# Side-chain replacements in a minibinder against a uracil DNA glycosylase

The target is a uracil DNA glycosylase superfamily protein from Eubacteriales, and the sequence used may represent just one domain. The site spans helices and adjoining loops, with many lysines and arginines, some acidic residues, and a stretch rich in glycine and glutamine.

Target sequence: MPNNAYENLRNHHKPDNVEVLFVGESRPQGGTFFYQGDSALYRETKKAFDEFFKEDIFTVNRFKNWNCWLYDISENPVNGLGDHERKAEIHLNIPKLIDTIETLNPKTIIVCKKKFVEPEIRNSSIMDNYCESESIFFLPFPGQGNQRKYRESLVKALGGISFCLD

Starting binder, 86 residues: NLRERFRELMERAEELFEQTQSQDFEANPERDAELDAQLEAVLEELLALGEQGAGEFDPEQVETLADFYEGFEGEEAAEEFLRRAA

Backbone model:
Amino acid sequence: MPNNAYENLRNHHKPDNVEVLFVGESRPQGGTFFYQGDSALYRETKKAFDEFFKEDIFTVNRFKNWNCWLYDISENPVNGLGDHERKAEIHLNIPKLIDTIETLNPKTIIVCKKKFVEPEIRNSSIMDNYCESESIFFLPFPGQGNQRKYRESLVKALGGISFCLD
Amino acid sequence: NLRERFRELMERAEELFEQTQSQDFEANPERDAELDAQLEAVLEELLALGEQGAGEFDPEQVETLADFYEGFEGEEAAEEFLRRAA
């Protein structure tokens, strides 16, 4: 699938008012994608939402209806790059993330990866308007054994959010 | 030895992770929960190895363990492990 098709799918699921912004690093290189319902991030996010609501409720359409949107810092996969190149790609795209957050003005930001991403955000102007553990949360990426920690951390963060359930 | 045990546990973790990626978790929730629990148990054993002898691991193993400490116990625990492993 060409890169613009993934972004078209992401934008198709963008709510008119993004109240909860999920921030990922990039889409996986292998052709899975959150908005296709087949990525590790999708699987673990669905499990966390279903646990929080105590029912099998999560879909990408409901995610949109809850005013949630996933933004990836890099439009290109970075998981095949070495650490230096990966860190550099993240750094290069932080100004665009800042502009996106300023435009969307979300009430809550959930960062779905710590390594390389968290330090960049903490050292940016994003923290001027968001308070850690109240309106911005830093979660480990749900891969390679961090799945449970991601889910527990996300459920805790969701507990502070007033969802539009209609 | 701890290096060999580390490699055995990492191989097991990789096998379990591949199984979580290859199965339809919505169709098989009991299987998915079982895989998740098994993977968690393996990772807890890896952290226990880190407690036993932080200085016994090679640099690549140290980096991997630090990532697990960060995910399971947070950034401060990962930094403390790295100091012990230095």

All structures and effects described here were computed, and none was measured. Each variant carried one replacement and was compared with the baseline, the best design up to that point.

## 1. Glu40Tyr

The binder's Glu40, in helix 2, lay against target Arg148 and formed a salt bridge with it. Set against the baseline, Glu40Tyr was predicted to be worse and was dropped. The variant could not be placed reliably, but losing the charge pair was a plausible cause.

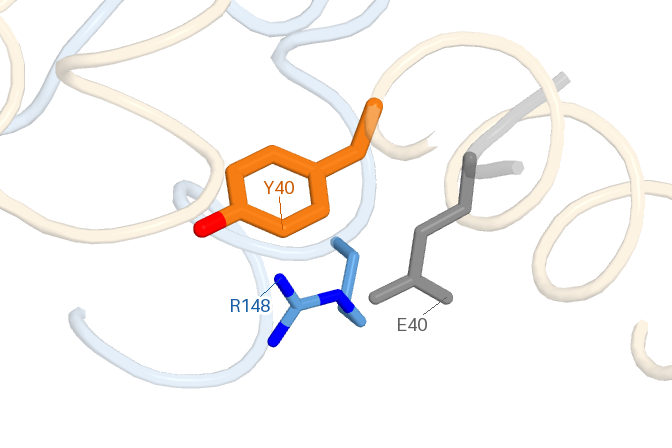
Glu40Tyr overlaid on the baseline pose near Arg148, with the old side chain gray, the new one orange and target residues blue. Throughout, dashed lines are the polar contacts of just the one model drawn; the text goes by what most predictions agree on, which may be fewer bonds.

## 2. Phe25Ser

Phe25, in a binder loop, rested against target Arg43 and Lys46. Phe25Ser was a predicted loss for binding and was discarded. Its binding geometry was uncertain; serine was probably too small to cover the hydrocarbon stems of those residues.

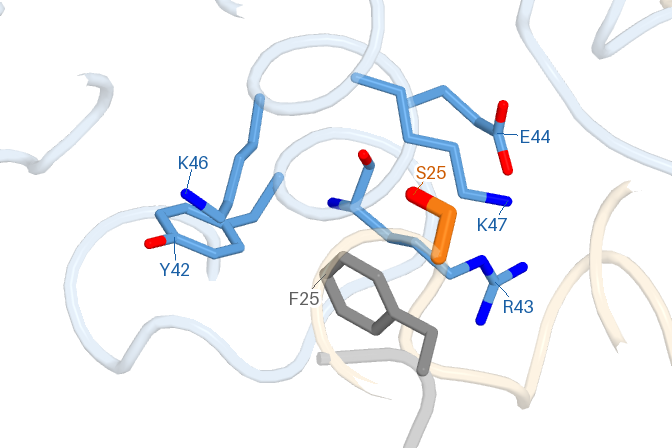
Phe25Ser overlaid on the baseline pose beside target Tyr42, Arg43 and Lys46.

## 3. Phe68Arg

The binder's Phe68, in helix 3, only grazed target Gln144. With Phe68Arg, the modelled hold on the target loosened, so phenylalanine stayed. No dependable structure emerged, and so marginal an original contact did not explain the loss.

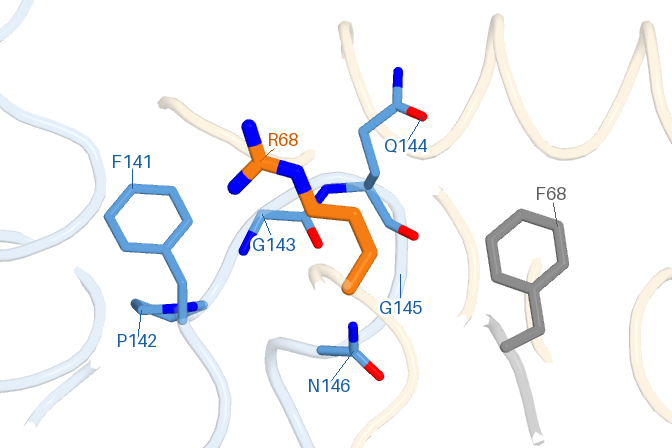
Phe68Arg overlaid on the baseline pose along the target loop from Phe141 to Asn146.

## 4. Glu40Trp

Here the binder's Glu40, the partner of target Arg148, became tryptophan. Predicted affinity decreased, and the replacement was rejected. The placement was again unreliable, though the two aromatic variants together suggested that a ring could not substitute for the negative charge.

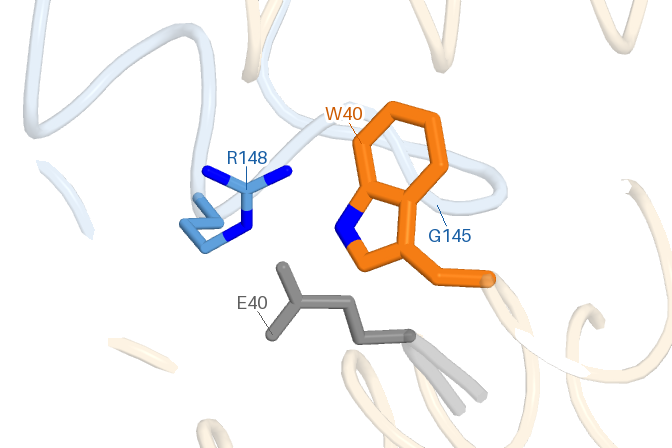
Glu40Trp overlaid on the baseline pose near target Gly145 and Arg148.

## 5. Phe25Met

Methionine replaced the binder's Phe25, whose ring touched target Arg43 and Lys46. The binder bearing Phe25Met was predicted to engage less tightly than the baseline and was set aside. Its contacts could not be established, but a flexible hydrophobic chain apparently did not stand in for a flat ring.

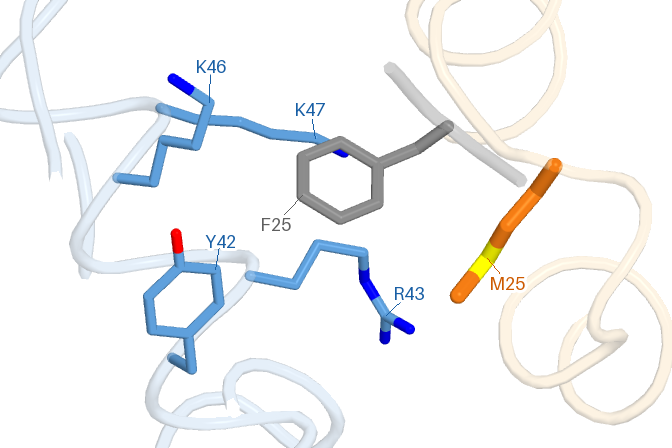
Phe25Met overlaid on the baseline pose beside target Tyr42, Arg43, Lys46 and Lys47.

## 6. Glu70Phe

The binder's Glu70, in helix 3, touched target Lys114 and sat near the similarly charged Glu118. Glu70Phe was computed to be roughly equivalent, and the baseline stood. Relief of repulsion may have offset a lost attraction, though no trustworthy structure supported that reading.

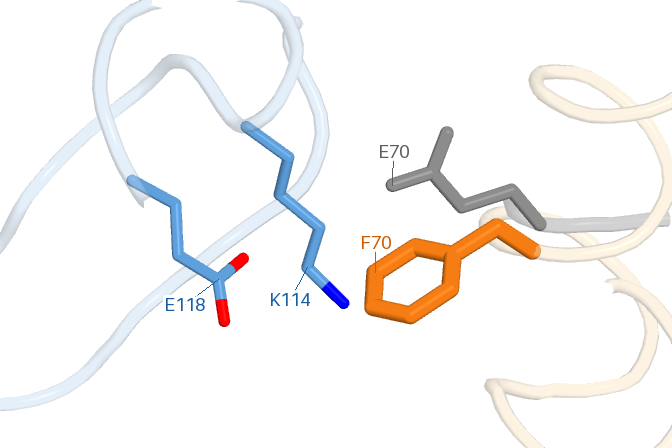
Glu70Phe with target Lys114 and Glu118.

## 7. Leu39Gln

The binder's Leu39, in helix 2, lightly brushed target Gly145 and Gln147. Leu39Gln was a large predicted gain for binding and became the baseline.

Gln39 formed a hydrogen bond with target Gln147, probably suiting this polar surface better than leucine, whose side chain cannot make one. Elsewhere, binder Asp67 settled against target Lys115, while binder Phe17 and Glu40 lost their packing against target Gly143 and Arg148, respectively.

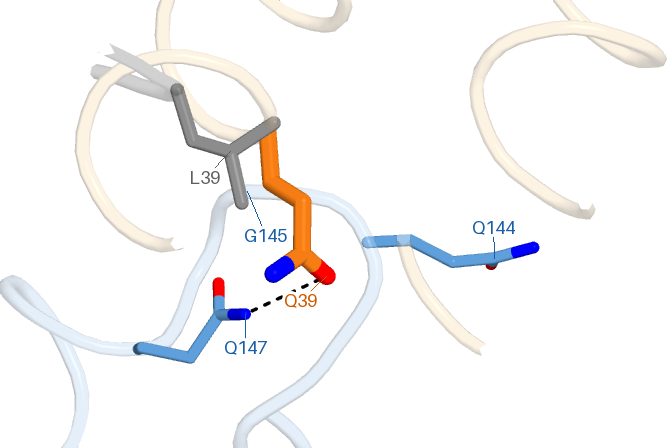
Leu39Gln with target Gln144, Gly145 and Gln147.

## 8. Ala13Met

The binder's Ala13, in helix 1, made no lasting contact with the target. With Ala13Met, the predicted hold tightened, and the replacement was carried forward.

Met13 reached target Gln144, so the longer side chain likely filled space that alanine had left empty. An unfavorable approach between binder Asp36 and target Glu44 also disappeared.

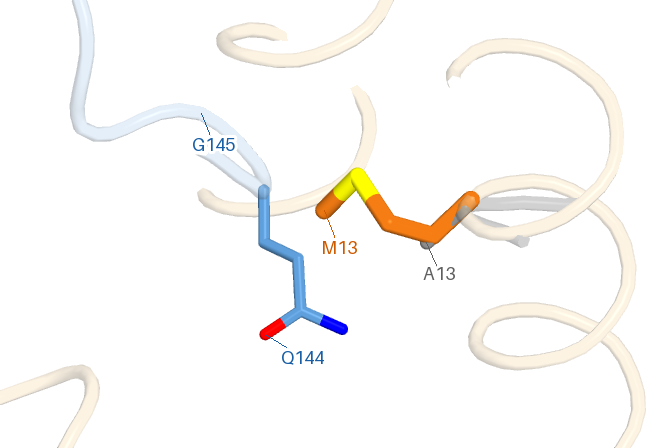
Ala13Met with target Gln144 and Gly145.

## 9. Leu43His

The binder's Leu43, in helix 2, lay against target Gly145. Computed affinity decreased following Leu43His, and leucine was retained.

His43 hydrogen-bonded to the backbone of target Gln144, but the backbone hydrogen bond between binder Phe72 and target Asn146 was lost. The new bond apparently did not repay a poorer fit against this loop.

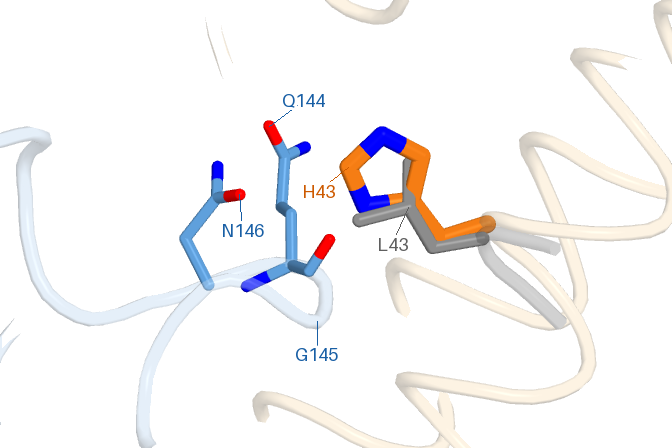
Leu43His with target Gln144, Gly145 and Asn146.

## 10. Leu43Ile

The same binder leucine, resting on target Gly145, next became its isomer. The binder bearing Leu43Ile was predicted to engage less tightly, leaving the baseline unchanged.

Ile43 still touched Gly145, and binder Phe17 gained contact with target Gly143 and Gln144. However, binder Asp67, Glu70 and Phe72 lost their contacts with target Lys115, Lys114 and Asn146, respectively. Branching nearer the backbone may have shifted helix 3 away; both replacements at this position cost the Asn146 bond.

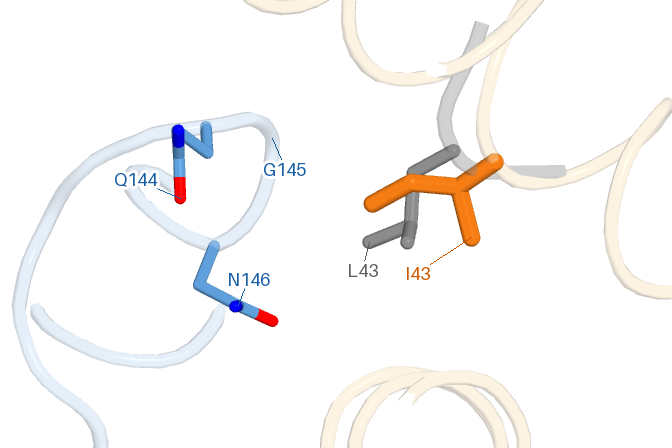
Leu43Ile with target Gln144, Gly145 and Asn146.

## 11. Asp36Tyr

The binder's Asp36, in helix 2, formed a salt bridge with target Arg151. Against the baseline, Asp36Tyr was predicted to be far worse and was abandoned.

Tyr36 hydrogen-bonded to target Glu44 and pressed against Glu44, Gln147 and Arg151, while binder Glu26 lost contact with target Lys46. The broader contact seemingly could not make up for the missing charge pair.

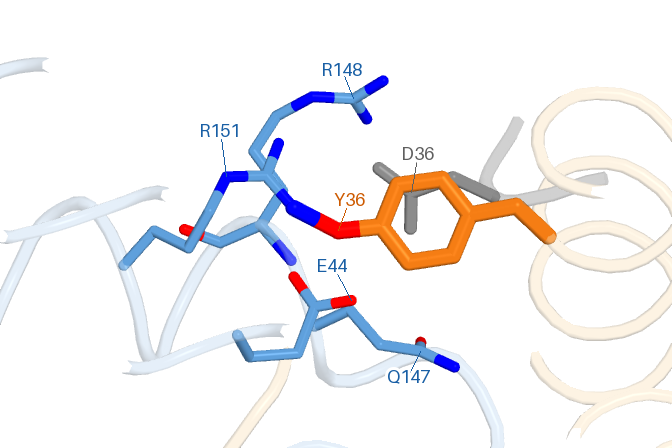
Asp36Tyr with target Glu44, Gln147, Arg148 and Arg151.

## 12. Gln39Tyr

The binder's Gln39 was hydrogen-bonded to target Gln147. Gln39Tyr amounted to a large predicted loss, so glutamine remained.

Tyr39 touched Gln147 without bonding to it, and binder Gln21 lost its hydrogen bond to target Arg43. Together with the leucine result, this suggested that the position needed a well-placed polar group more than bulk.

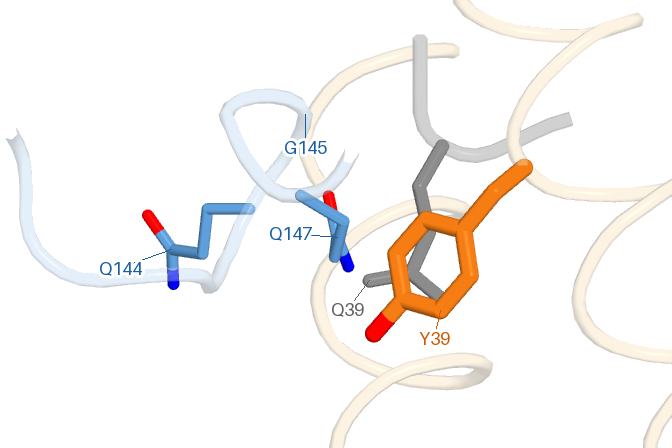
Gln39Tyr with target Gln144, Gly145 and Gln147.

## 13. Thr20Gln

The binder's Thr20, in helix 1, leaned against target Arg43. With Thr20Gln, the modelled hold tightened, and this variant became the baseline.

Gln20 kept that contact and added hydrogen bonds to target Arg43 and Gln147, while binder Phe17 gained packing against target Phe141 and Gln144. Glutamine's longer reach probably let it link these parts of the site, outweighing the renewed closeness of binder Asp36 to target Glu44.

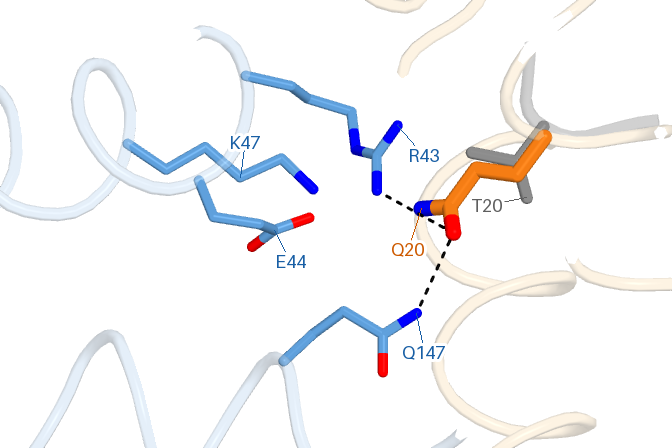
Thr20Gln with target Arg43, Glu44, Lys47 and Gln147.

## 14. Phe25Leu

In this baseline, the binder's Phe25 lay against target Tyr42, Arg43 and Lys46. Predicted affinity fell sharply following Phe25Leu, which was not kept.

Of those partners, Leu25 touched only Arg43. Binder Gln20 also lost its hold on Arg43, and binder Phe17 left target Gln144. The ring therefore seemed both to cover its own patch and to support neighboring contacts.

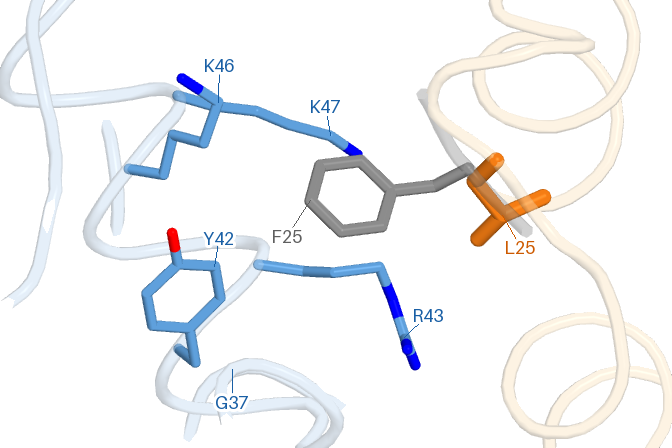
Phe25Leu with target Tyr42, Arg43, Lys46 and Lys47.

## 15. Asp32Asn

The binder's Asp32, in helix 2, formed salt bridges with target Arg43 and Lys47. The binder bearing Asp32Asn was expected to engage less tightly and was passed over.

Asn32 managed only a hydrogen bond to Lys47, although binder Asp36 picked up a salt bridge to that lysine. Since asparagine closely matches aspartate in shape, the missing charge was the likely cause.

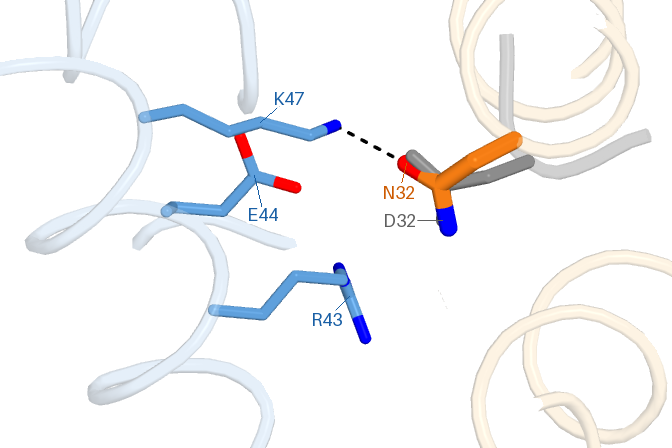
Asp32Asn with target Arg43, Glu44 and Lys47.

## 16. Glu60Lys

The binder's Glu60, in helix 3, sat near target Asp83, another negative residue. Glu60Lys was predicted to be about equivalent to the baseline and was not adopted.

Lys60 scarcely reached Asp83, and binder Phe17 lost contact with target Phe141. The pair was perhaps too loosely associated for charge reversal to matter.

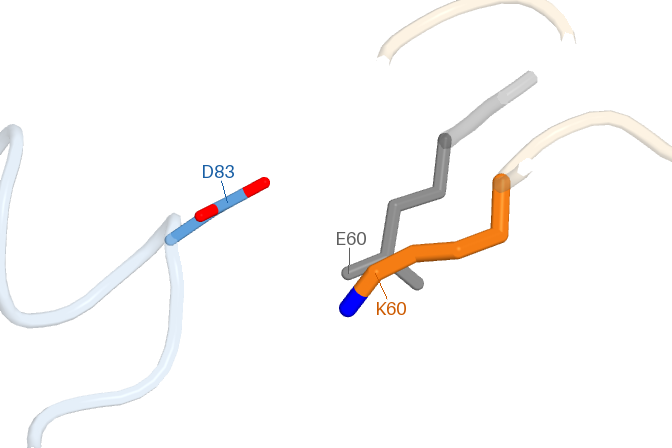
Glu60Lys with target Asp83.

## 17. Glu75Arg

The binder's Glu75, in helix 4, lay near the negatively charged target Glu118. Glu75Arg made little difference to predicted binding, and glutamate stayed.

Arg75 ended up near target Arg122, apparently exchanging one repulsion for another.

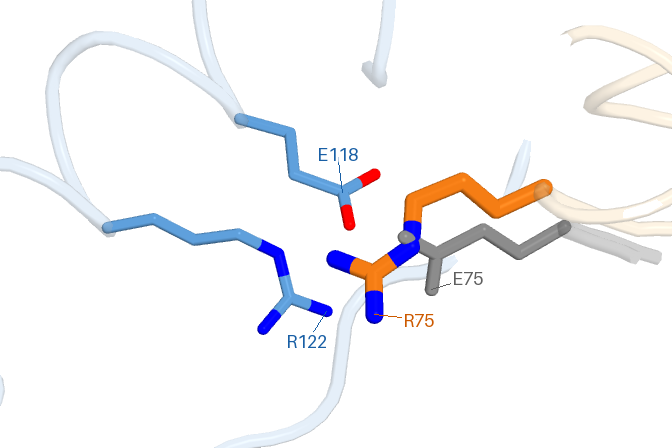
Glu75Arg with target Glu118 and Arg122.

## 18. Phe25Ser

Serine again replaced the binder's Phe25, which now rested on target Tyr42, Arg43 and Lys46. The predicted hold loosened greatly, and the baseline was kept.

The variant had no reliable placement. Presumably the replacements adopted since the earlier serine variant could not compensate for removing the ring.

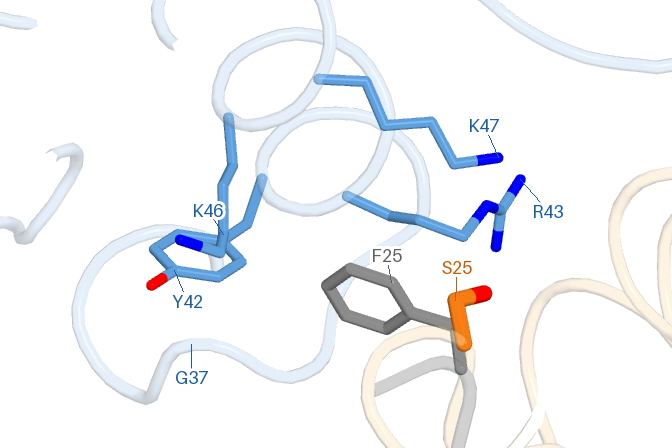
Phe25Ser overlaid on the baseline pose near target Tyr42, Arg43, Lys46 and Lys47.

## The resulting design

The best design combined Leu39Gln, Ala13Met and Thr20Gln. It was predicted to bind far better than the starting design, with a confidently modelled interface.

Final sequence: NLRERFRELMERMEELFEQQQSQDFEANPERDAELDAQQEAVLEELLALGEQGAGEFDPEQVETLADFYEGFEGEEAAEEFLRRAA

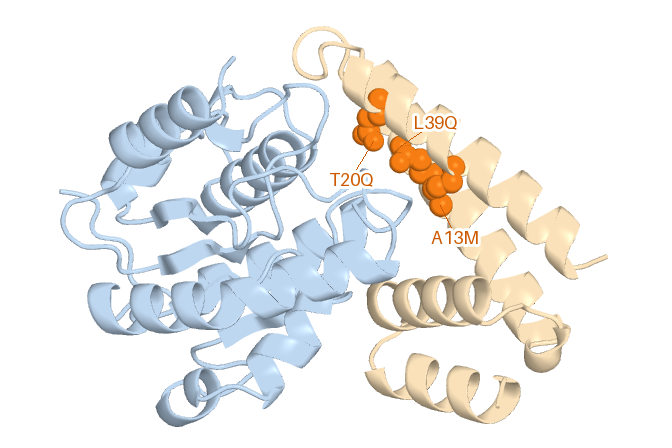
The final complex, with the target pale blue, the binder pale orange and side chains that differ from the start as orange spheres.

## What the predictions favored

The predictions favored glutamines at binder positions 20 and 39. Both hydrogen-bonded to target Gln147, with Gln20 also bonding to target Arg43 and Gln39 to the backbone of target Gln144. Beside the target's glycine-containing loop, they favored methionine at binder position 13 and leucine at 43. Binder Phe68 was also worth retaining, for reasons its contacts did not reveal.

The target's basic residues called for both a ring and negative charges. Phenylalanine at binder position 25 covered target Tyr42, Arg43 and Lys46, and outperformed serine, methionine and leucine. Acidic side chains were preferred at binder position 32, facing target Arg43 and Lys47; at 36, facing Arg151; and at 40, facing Arg148.

Replacing like-charged residues at binder positions 60, 70 and 75 brought no clear predicted benefit. The changes to avoid were removing the ring at 25, neutralizing the acids at 32, 36 and 40, putting tyrosine at 39, and reshaping the leucine at 43, even where the substitute made new contacts.